Mutating a minibinder against ribonuclease VapC

The target is the ribonuclease VapC from Novosphingobium. Its site is a mostly helical surface, with a hydrophobic patch bordered by charged side chains.

Target sequence: MIVVDASLAVKWYLREALTFKALDILYEHGGGIIVPDLFVSEVTGALVRRANIDKARRPDSEIAIARFMGLFETDALTAIRSAPETLTRAAALAMDLGHPLKDCIYLALAMERECPLVTADAKFAVKAREVWEAVRVLGA

Starting binder, 89 residues: GKEETLKFLKVLQFTDEGNSDEDVEAMILIIAWLLSKGRGVSEELFEKFIEVLVEMMEDKEKMEEFKSLNMEELIDAIEEILEEFLEEN

All structures and outcomes here are computed predictions, not measurements. At the start, binder Phe8 and Leu12 (helix 1), Ile30, Trp33 and Leu34 (helix 2) and Phe46 (helix 3) cover target Phe20, Leu23, Leu26 and Tyr27. Binder Gln13 and Phe14, in the loop after helix 1, lie against target Arg67, and helix 2 supplies salt bridges. Each mutant is made from the running best and compared with it.

E25D with L34M gives a predicted loss. In helix 2, Met34 keeps leucine's contact with target Tyr27, but the shorter Asp25 no longer forms a salt bridge with target Arg15, a plausible cost.

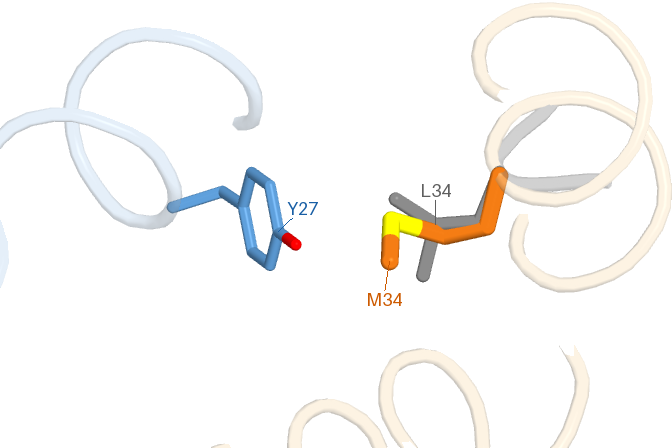
L34M beside target Tyr27, with the old side chain gray, the new one orange and target residues blue. Throughout, dashed lines are the polar contacts of just the one model drawn; the discussion ignores those that don't recur across predictions.

Q13Y, D23Q and L34F are predicted to impair binding severely. Tyr13 hydrogen-bonds to the backbone of target Trp12 and Phe34 stays on target Tyr27, but neutral Gln23 gives up the salt bridge to target Arg67. The pose shifts, perhaps to fit the added rings, and binder Phe8, Leu12 and Phe14 each lose a contact.

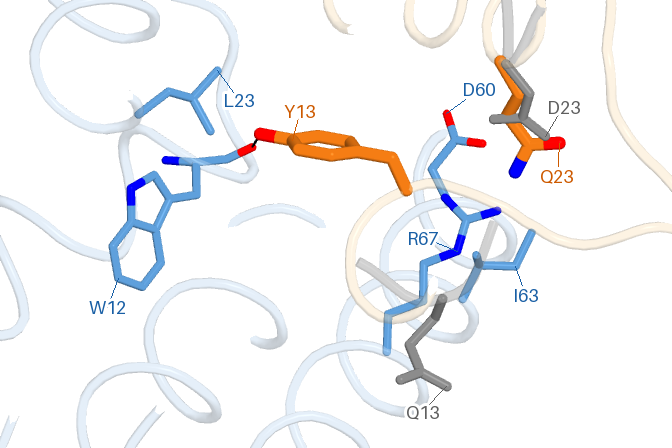
Q13Y and D23Q near target Trp12, Leu23 and Arg67, with the old binder laid onto the new pose.

The mutant V11A, E25D, A26N is a much poorer predicted binder. Ala11 in helix 1 offers less surface to target Leu71 and Thr74, Asp25 again loses the bridge to target Arg15, and Asn26 only grazes that arginine. Binder Leu12 also leaves target Leu23.

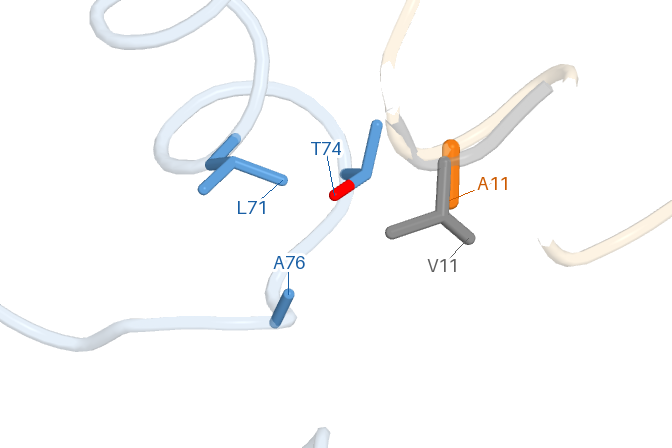
V11A beside target Leu71, Thr74 and Ala76.

Q13V, D23E and W33K bring a large predicted loss. The binder cannot be placed reliably, so its new contacts are unknown. Trp33 covered target Phe20 and Leu23, and a charged lysine is probably a poor substitute on that nonpolar surface.

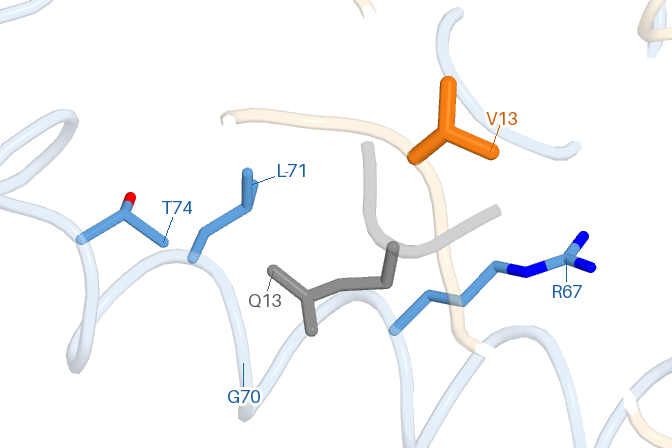
Q13V near target Arg67 and Gly70, with the mutant laid onto the earlier pose.

F8E, Q13G and D76E are expected to reduce affinity sharply. Again the pose is too uncertain to interpret. Binder Asp76, in helix 5, had no lasting contact, whereas Phe8 lay against target Leu26 and Tyr27, where burying a carboxylate would likely be costly.

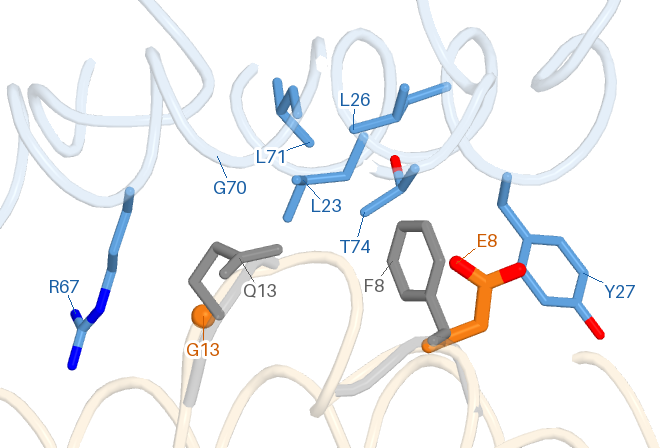
Q13G and F8E near target Leu26, Tyr27 and Arg67, with the mutant laid onto the earlier pose.

G18Y with A26N gives a predicted gain. In helix 2, the amide of Asn26 hydrogen-bonds to target Arg15, which alanine only brushed. Tyr18 stays clear of the target but may influence its loop, since binder Asn19 now meets target Ile63 and Gln13 gains a backbone hydrogen bond to target Arg67. Both mutations enter the running best.

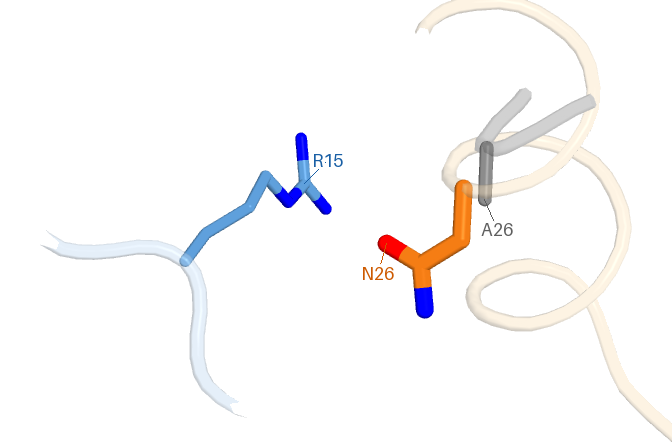
A26N beside target Arg15.

V11I, Q13G and W33F are predicted to improve binding. Phe33 still covers target Phe20 and Asp24, while binder Lys37 settles against target Asp24 and Glu28, possibly helped by the smaller ring. Gly13 keeps the backbone hydrogen bond to target Arg67, and Ile11 makes only light contact. All three are carried forward, so glycine at 13 is acceptable in this setting.

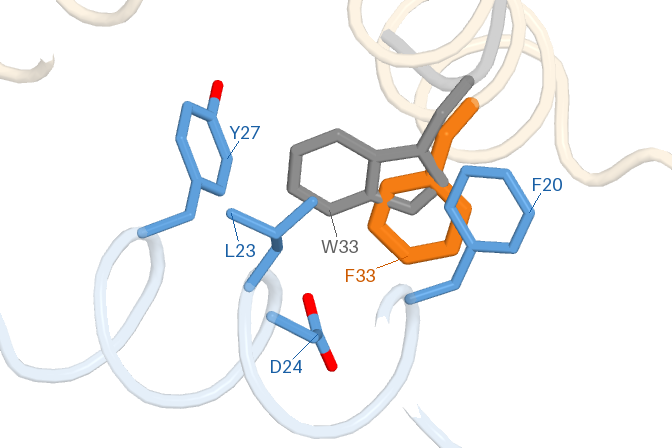
W33F among target Phe20, Leu23, Asp24 and Tyr27.

F8L with L29F is predicted to be strongly deleterious. Leu8 still meets target Leu26 and Tyr27, but both it and binder Leu12 lose target Leu23. Phe29 in helix 2 keeps leucine's partners, target Arg15 and Phe20, which suggests that the missing ring at position 8 matters more.

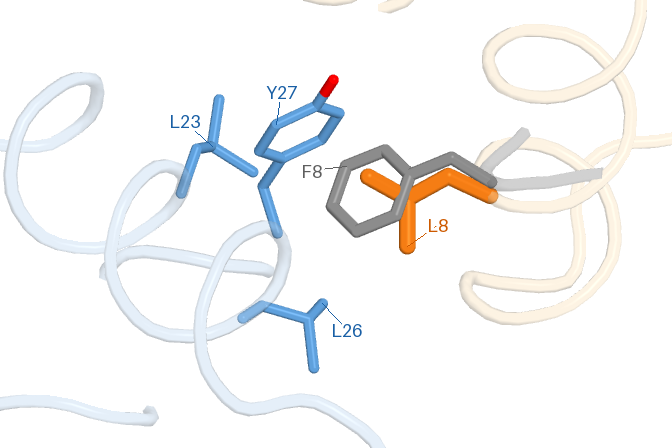
F8L beside target Leu23, Leu26 and Tyr27.

G13Y, E22W and L34W make a far poorer predicted binder. Trp22, early in helix 2, rests against target Asp60 but forfeits the salt bridge to target Arg57, and Tyr13 loses the backbone bond to target Arg67. Trp34 reaches target Leu26 while binder Phe8 loses it, suggesting crowding.

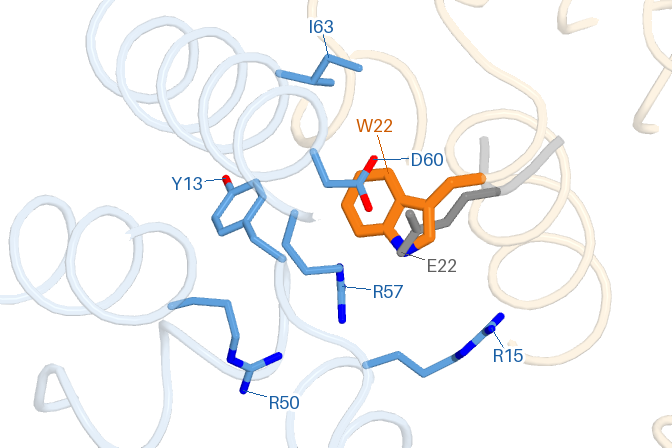
E22W near target Arg50, Arg57 and Asp60.

D23A, I30T and V54D are expected to enhance affinity. Asp54 in helix 3 forms a salt bridge with target Arg15, where valine made no lasting contact. Ala23 gives up the bridge to target Arg67, but binder Ser20 gains a hydrogen bond to target Asp60. Thr30, like isoleucine, only skims target Leu23. The new polar contacts may outweigh those lost, and all three mutations join the running best.

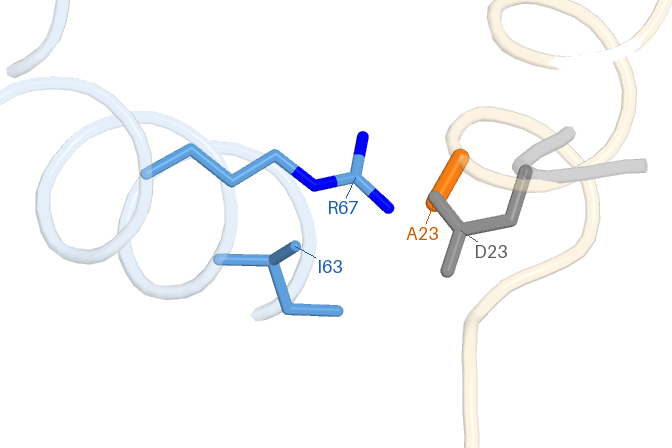
D23A beside target Ile63 and Arg67.

L12F with G13E produces a large predicted loss. Phe12 keeps target Trp12, Tyr13 and Leu26 and adds Leu23 and Leu71, while Glu13 lies against target Arg67 and Gly70. These added contacts do not explain the result, though strain from a larger ring or a less flexible loop is possible.

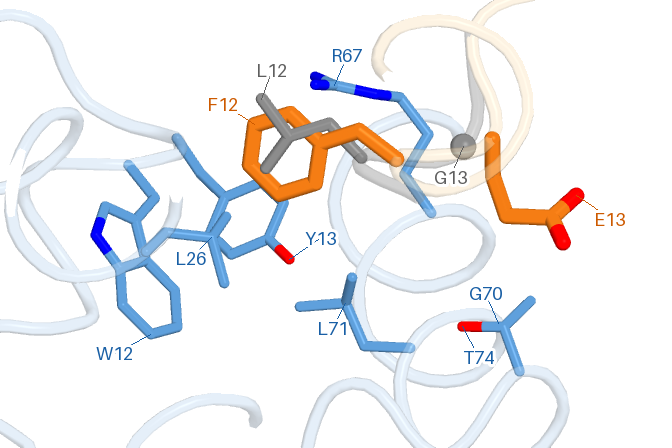
L12F and G13E among target Trp12, Tyr13, Leu26 and Arg67.

T15S, S20T and I28V are predicted to impair binding. In the loop, Thr20 preserves the hydrogen bond to target Asp60, and positions 15 and 28 remain off the interface. The cost may be indirect, as binder Glu4, Phe8 and Leu12 lose interactions with target Tyr27, Leu26 and Tyr13, respectively.

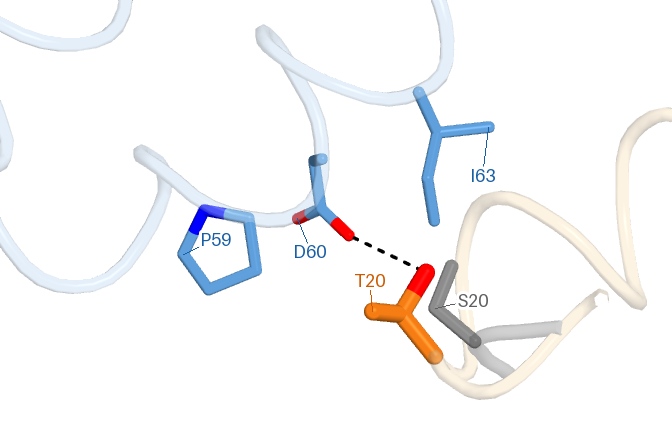
S20T beside target Pro59, Asp60 and Ile63.

Together, E22L, A23V and L29F are predicted to be neutral. Leu22 loses salt bridges to target Arg50 and Arg57 but also removes a like charge beside target Asp60. Val23 meets target Ile63, and Phe29 trades target Phe20 for Thr19 and Leu23. These effects may cancel, and the running best stays. Tolerance of Phe29 here casts more suspicion on F8L in their earlier pairing.

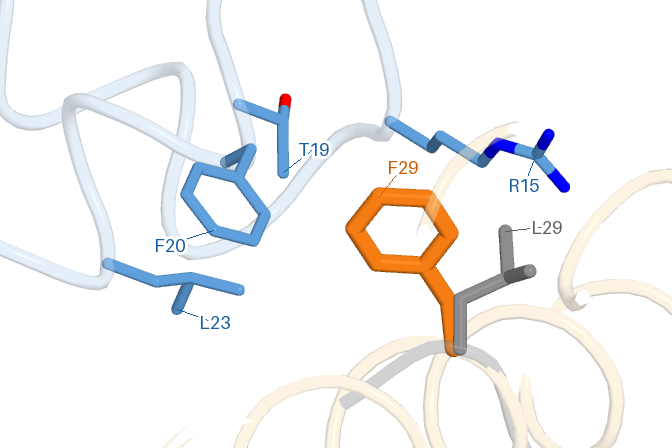
L29F among target Arg15, Thr19, Phe20 and Leu23.

L12Q, L29Q and L34V are expected to reduce affinity. Gln12 gains a backbone hydrogen bond to target Arg67 but leaves target Trp12 and Tyr13. Gln29 moves from target Arg15 and Phe20 to Thr19, while Val34 holds target Tyr27. Polar amides probably cover the aromatic surface less well than leucines.

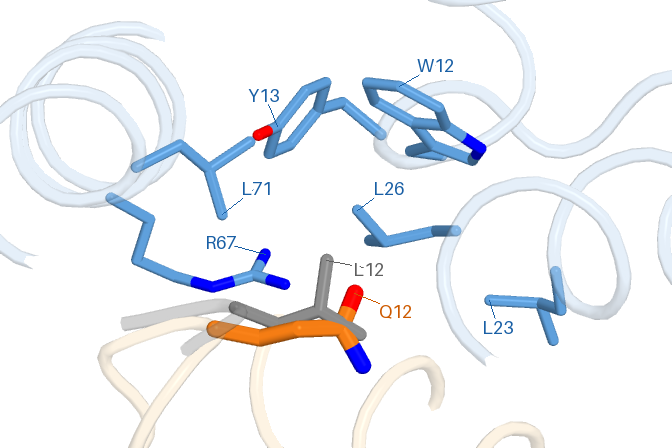
L12Q near target Trp12, Tyr13, Leu26 and Arg67.

The mutant F14L, E43D is a poorer predicted binder. Leu14 keeps target Arg67 and adds target Tyr13, but has no ring to lay against the arginine. In helix 3, the shorter Asp43 loses glutamate's salt bridge to target Lys21. Either change could be responsible.

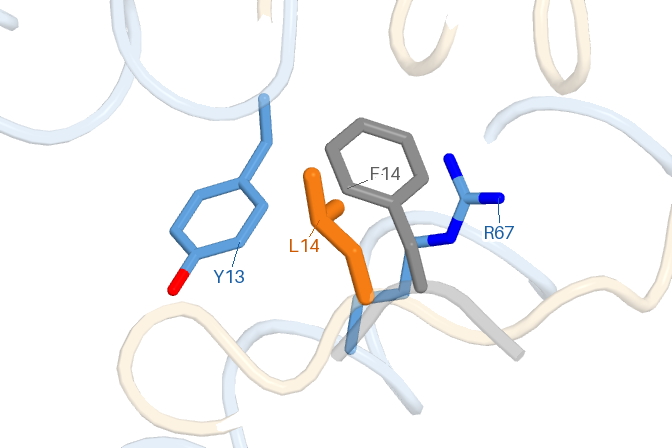
F14L beside target Tyr13 and Arg67.

For F8L, F14L and N19M, the predicted loss is large. Leu8 no longer reaches target Leu26, and binder Leu34 comes away from target Tyr27. Leu14 stays on target Arg67, and Met19 in the loop hardly reaches target Ile63. Thinner coverage of the hydrophobic patch is a likely cause.

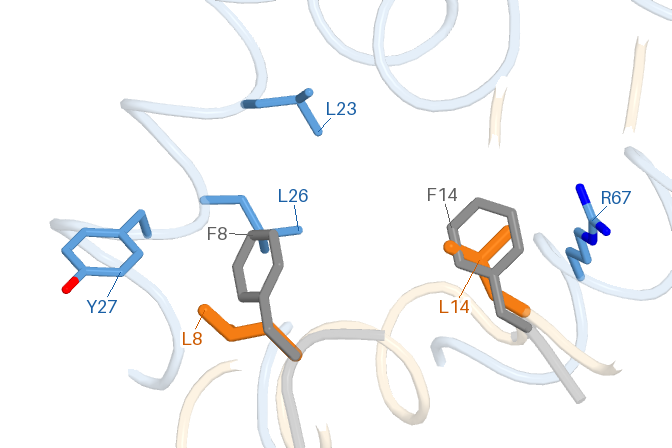
F8L and F14L near target Leu26, Tyr27 and Arg67.

F8L, L12T and S20F are predicted to impair binding greatly. Leu8 again loses target Leu26, and the small, polar Thr12 loses target Trp12 and Tyr13. Phe20 exchanges the hydrogen bond to target Asp60 for contact with target Ile63, apparently too little to compensate.

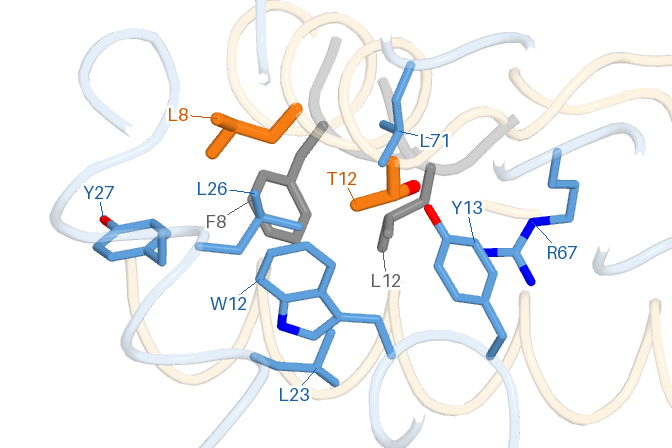
L12T and F8L among target Trp12, Tyr13, Leu26 and Tyr27.

I11L, G13K and A23S are predicted to be deleterious. Leu11 keeps target Thr74, Lys13 adds a salt bridge to target Glu73, and Ser23 meets target Ile63. Binder Leu12 does lose target Tyr13, but otherwise the contacts offer little explanation.

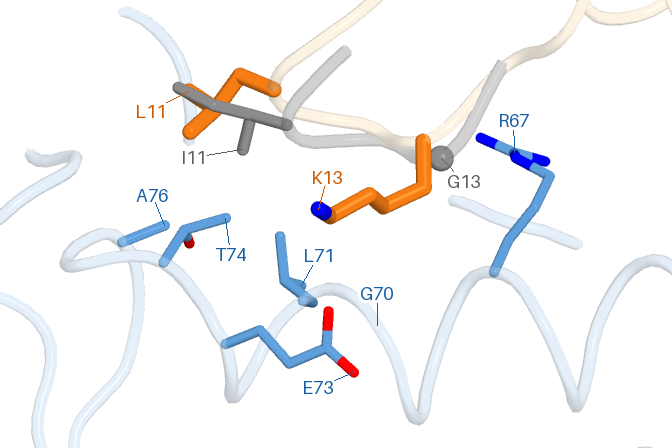
G13K and I11L near target Arg67, Glu73 and Thr74.

G13D with F14K is expected to reduce affinity substantially. Asp13 forms a salt bridge with target Arg67, while Lys14 leaves that arginine for target Gly70. Replacing a ring with a positive charge near arginine, and giving up glycine's flexibility, may cost more than the bridge returns.

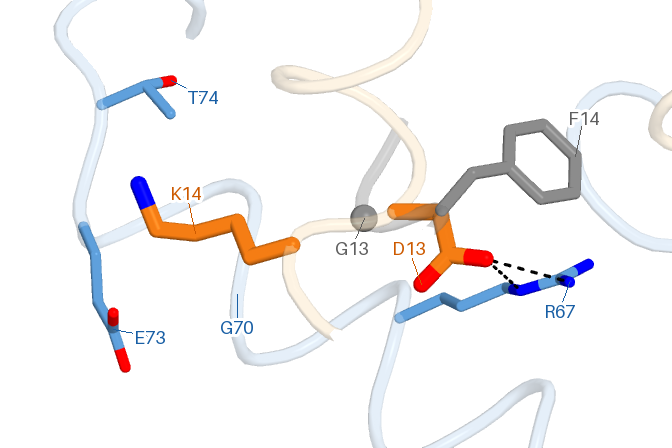
F14K and G13D near target Arg67 and Gly70, with the old binder laid onto the new pose.

The overall best carries V11I, Q13G, G18Y, D23A, A26N, I30T, W33F and V54D. It is a far better predicted binder than the start, with a confidently modelled interface.

Final sequence: GKEETLKFLKILGFTDEYNSDEAVENMILTIAFLLSKGRGVSEELFEKFIEVLDEMMEDKEKMEEFKSLNMEELIDAIEEILEEFLEEN

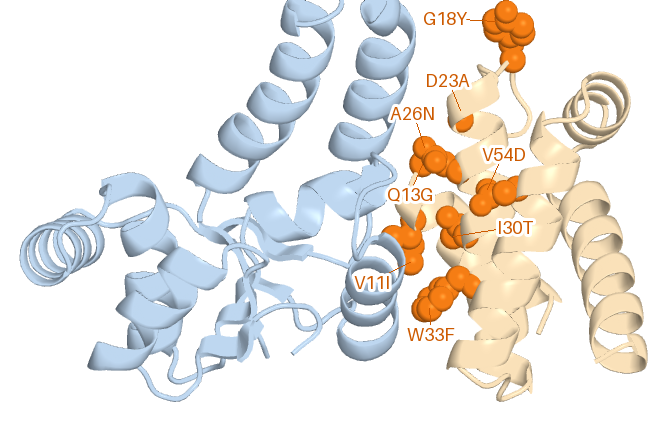
The final complex, with the target pale blue, the binder pale orange and side chains that differ from the start as orange spheres.

The predictions favor closely fitted hydrophobic side chains at the center of the site: binder Phe8 on target Leu26 and Tyr27, Leu12 on target Trp12, Tyr13 and Leu26, Phe33 on target Phe20 and Leu23, and Leu34 on target Tyr27. Binder Leu29, Phe46 and Ile50 complete the cover of target Phe20. In the binder's loop, they favor a flexible Gly13 followed by an aromatic Phe14 against target Arg67.

Around the edge, they favor complementary charges: binder Lys37 with target Asp24 and Glu28, Glu43 with target Lys21, and Asp54 with target Arg15. Binder Glu4, Ser20 and Asn26 add hydrogen bonds to target Tyr27, Asp60 and the Tyr13 backbone, respectively. The salt bridges of binder Glu22 appear more replaceable.

Because the mutations came in groups, these preferences are inferences. The predictions argue against removing the rings at binder positions 8 and 14, placing polar or charged side chains on the hydrophobic patch, enlarging Leu12, Gly13 or Leu34, and shortening Glu25 or Glu43. Extra contacts alone do not ensure a predicted gain.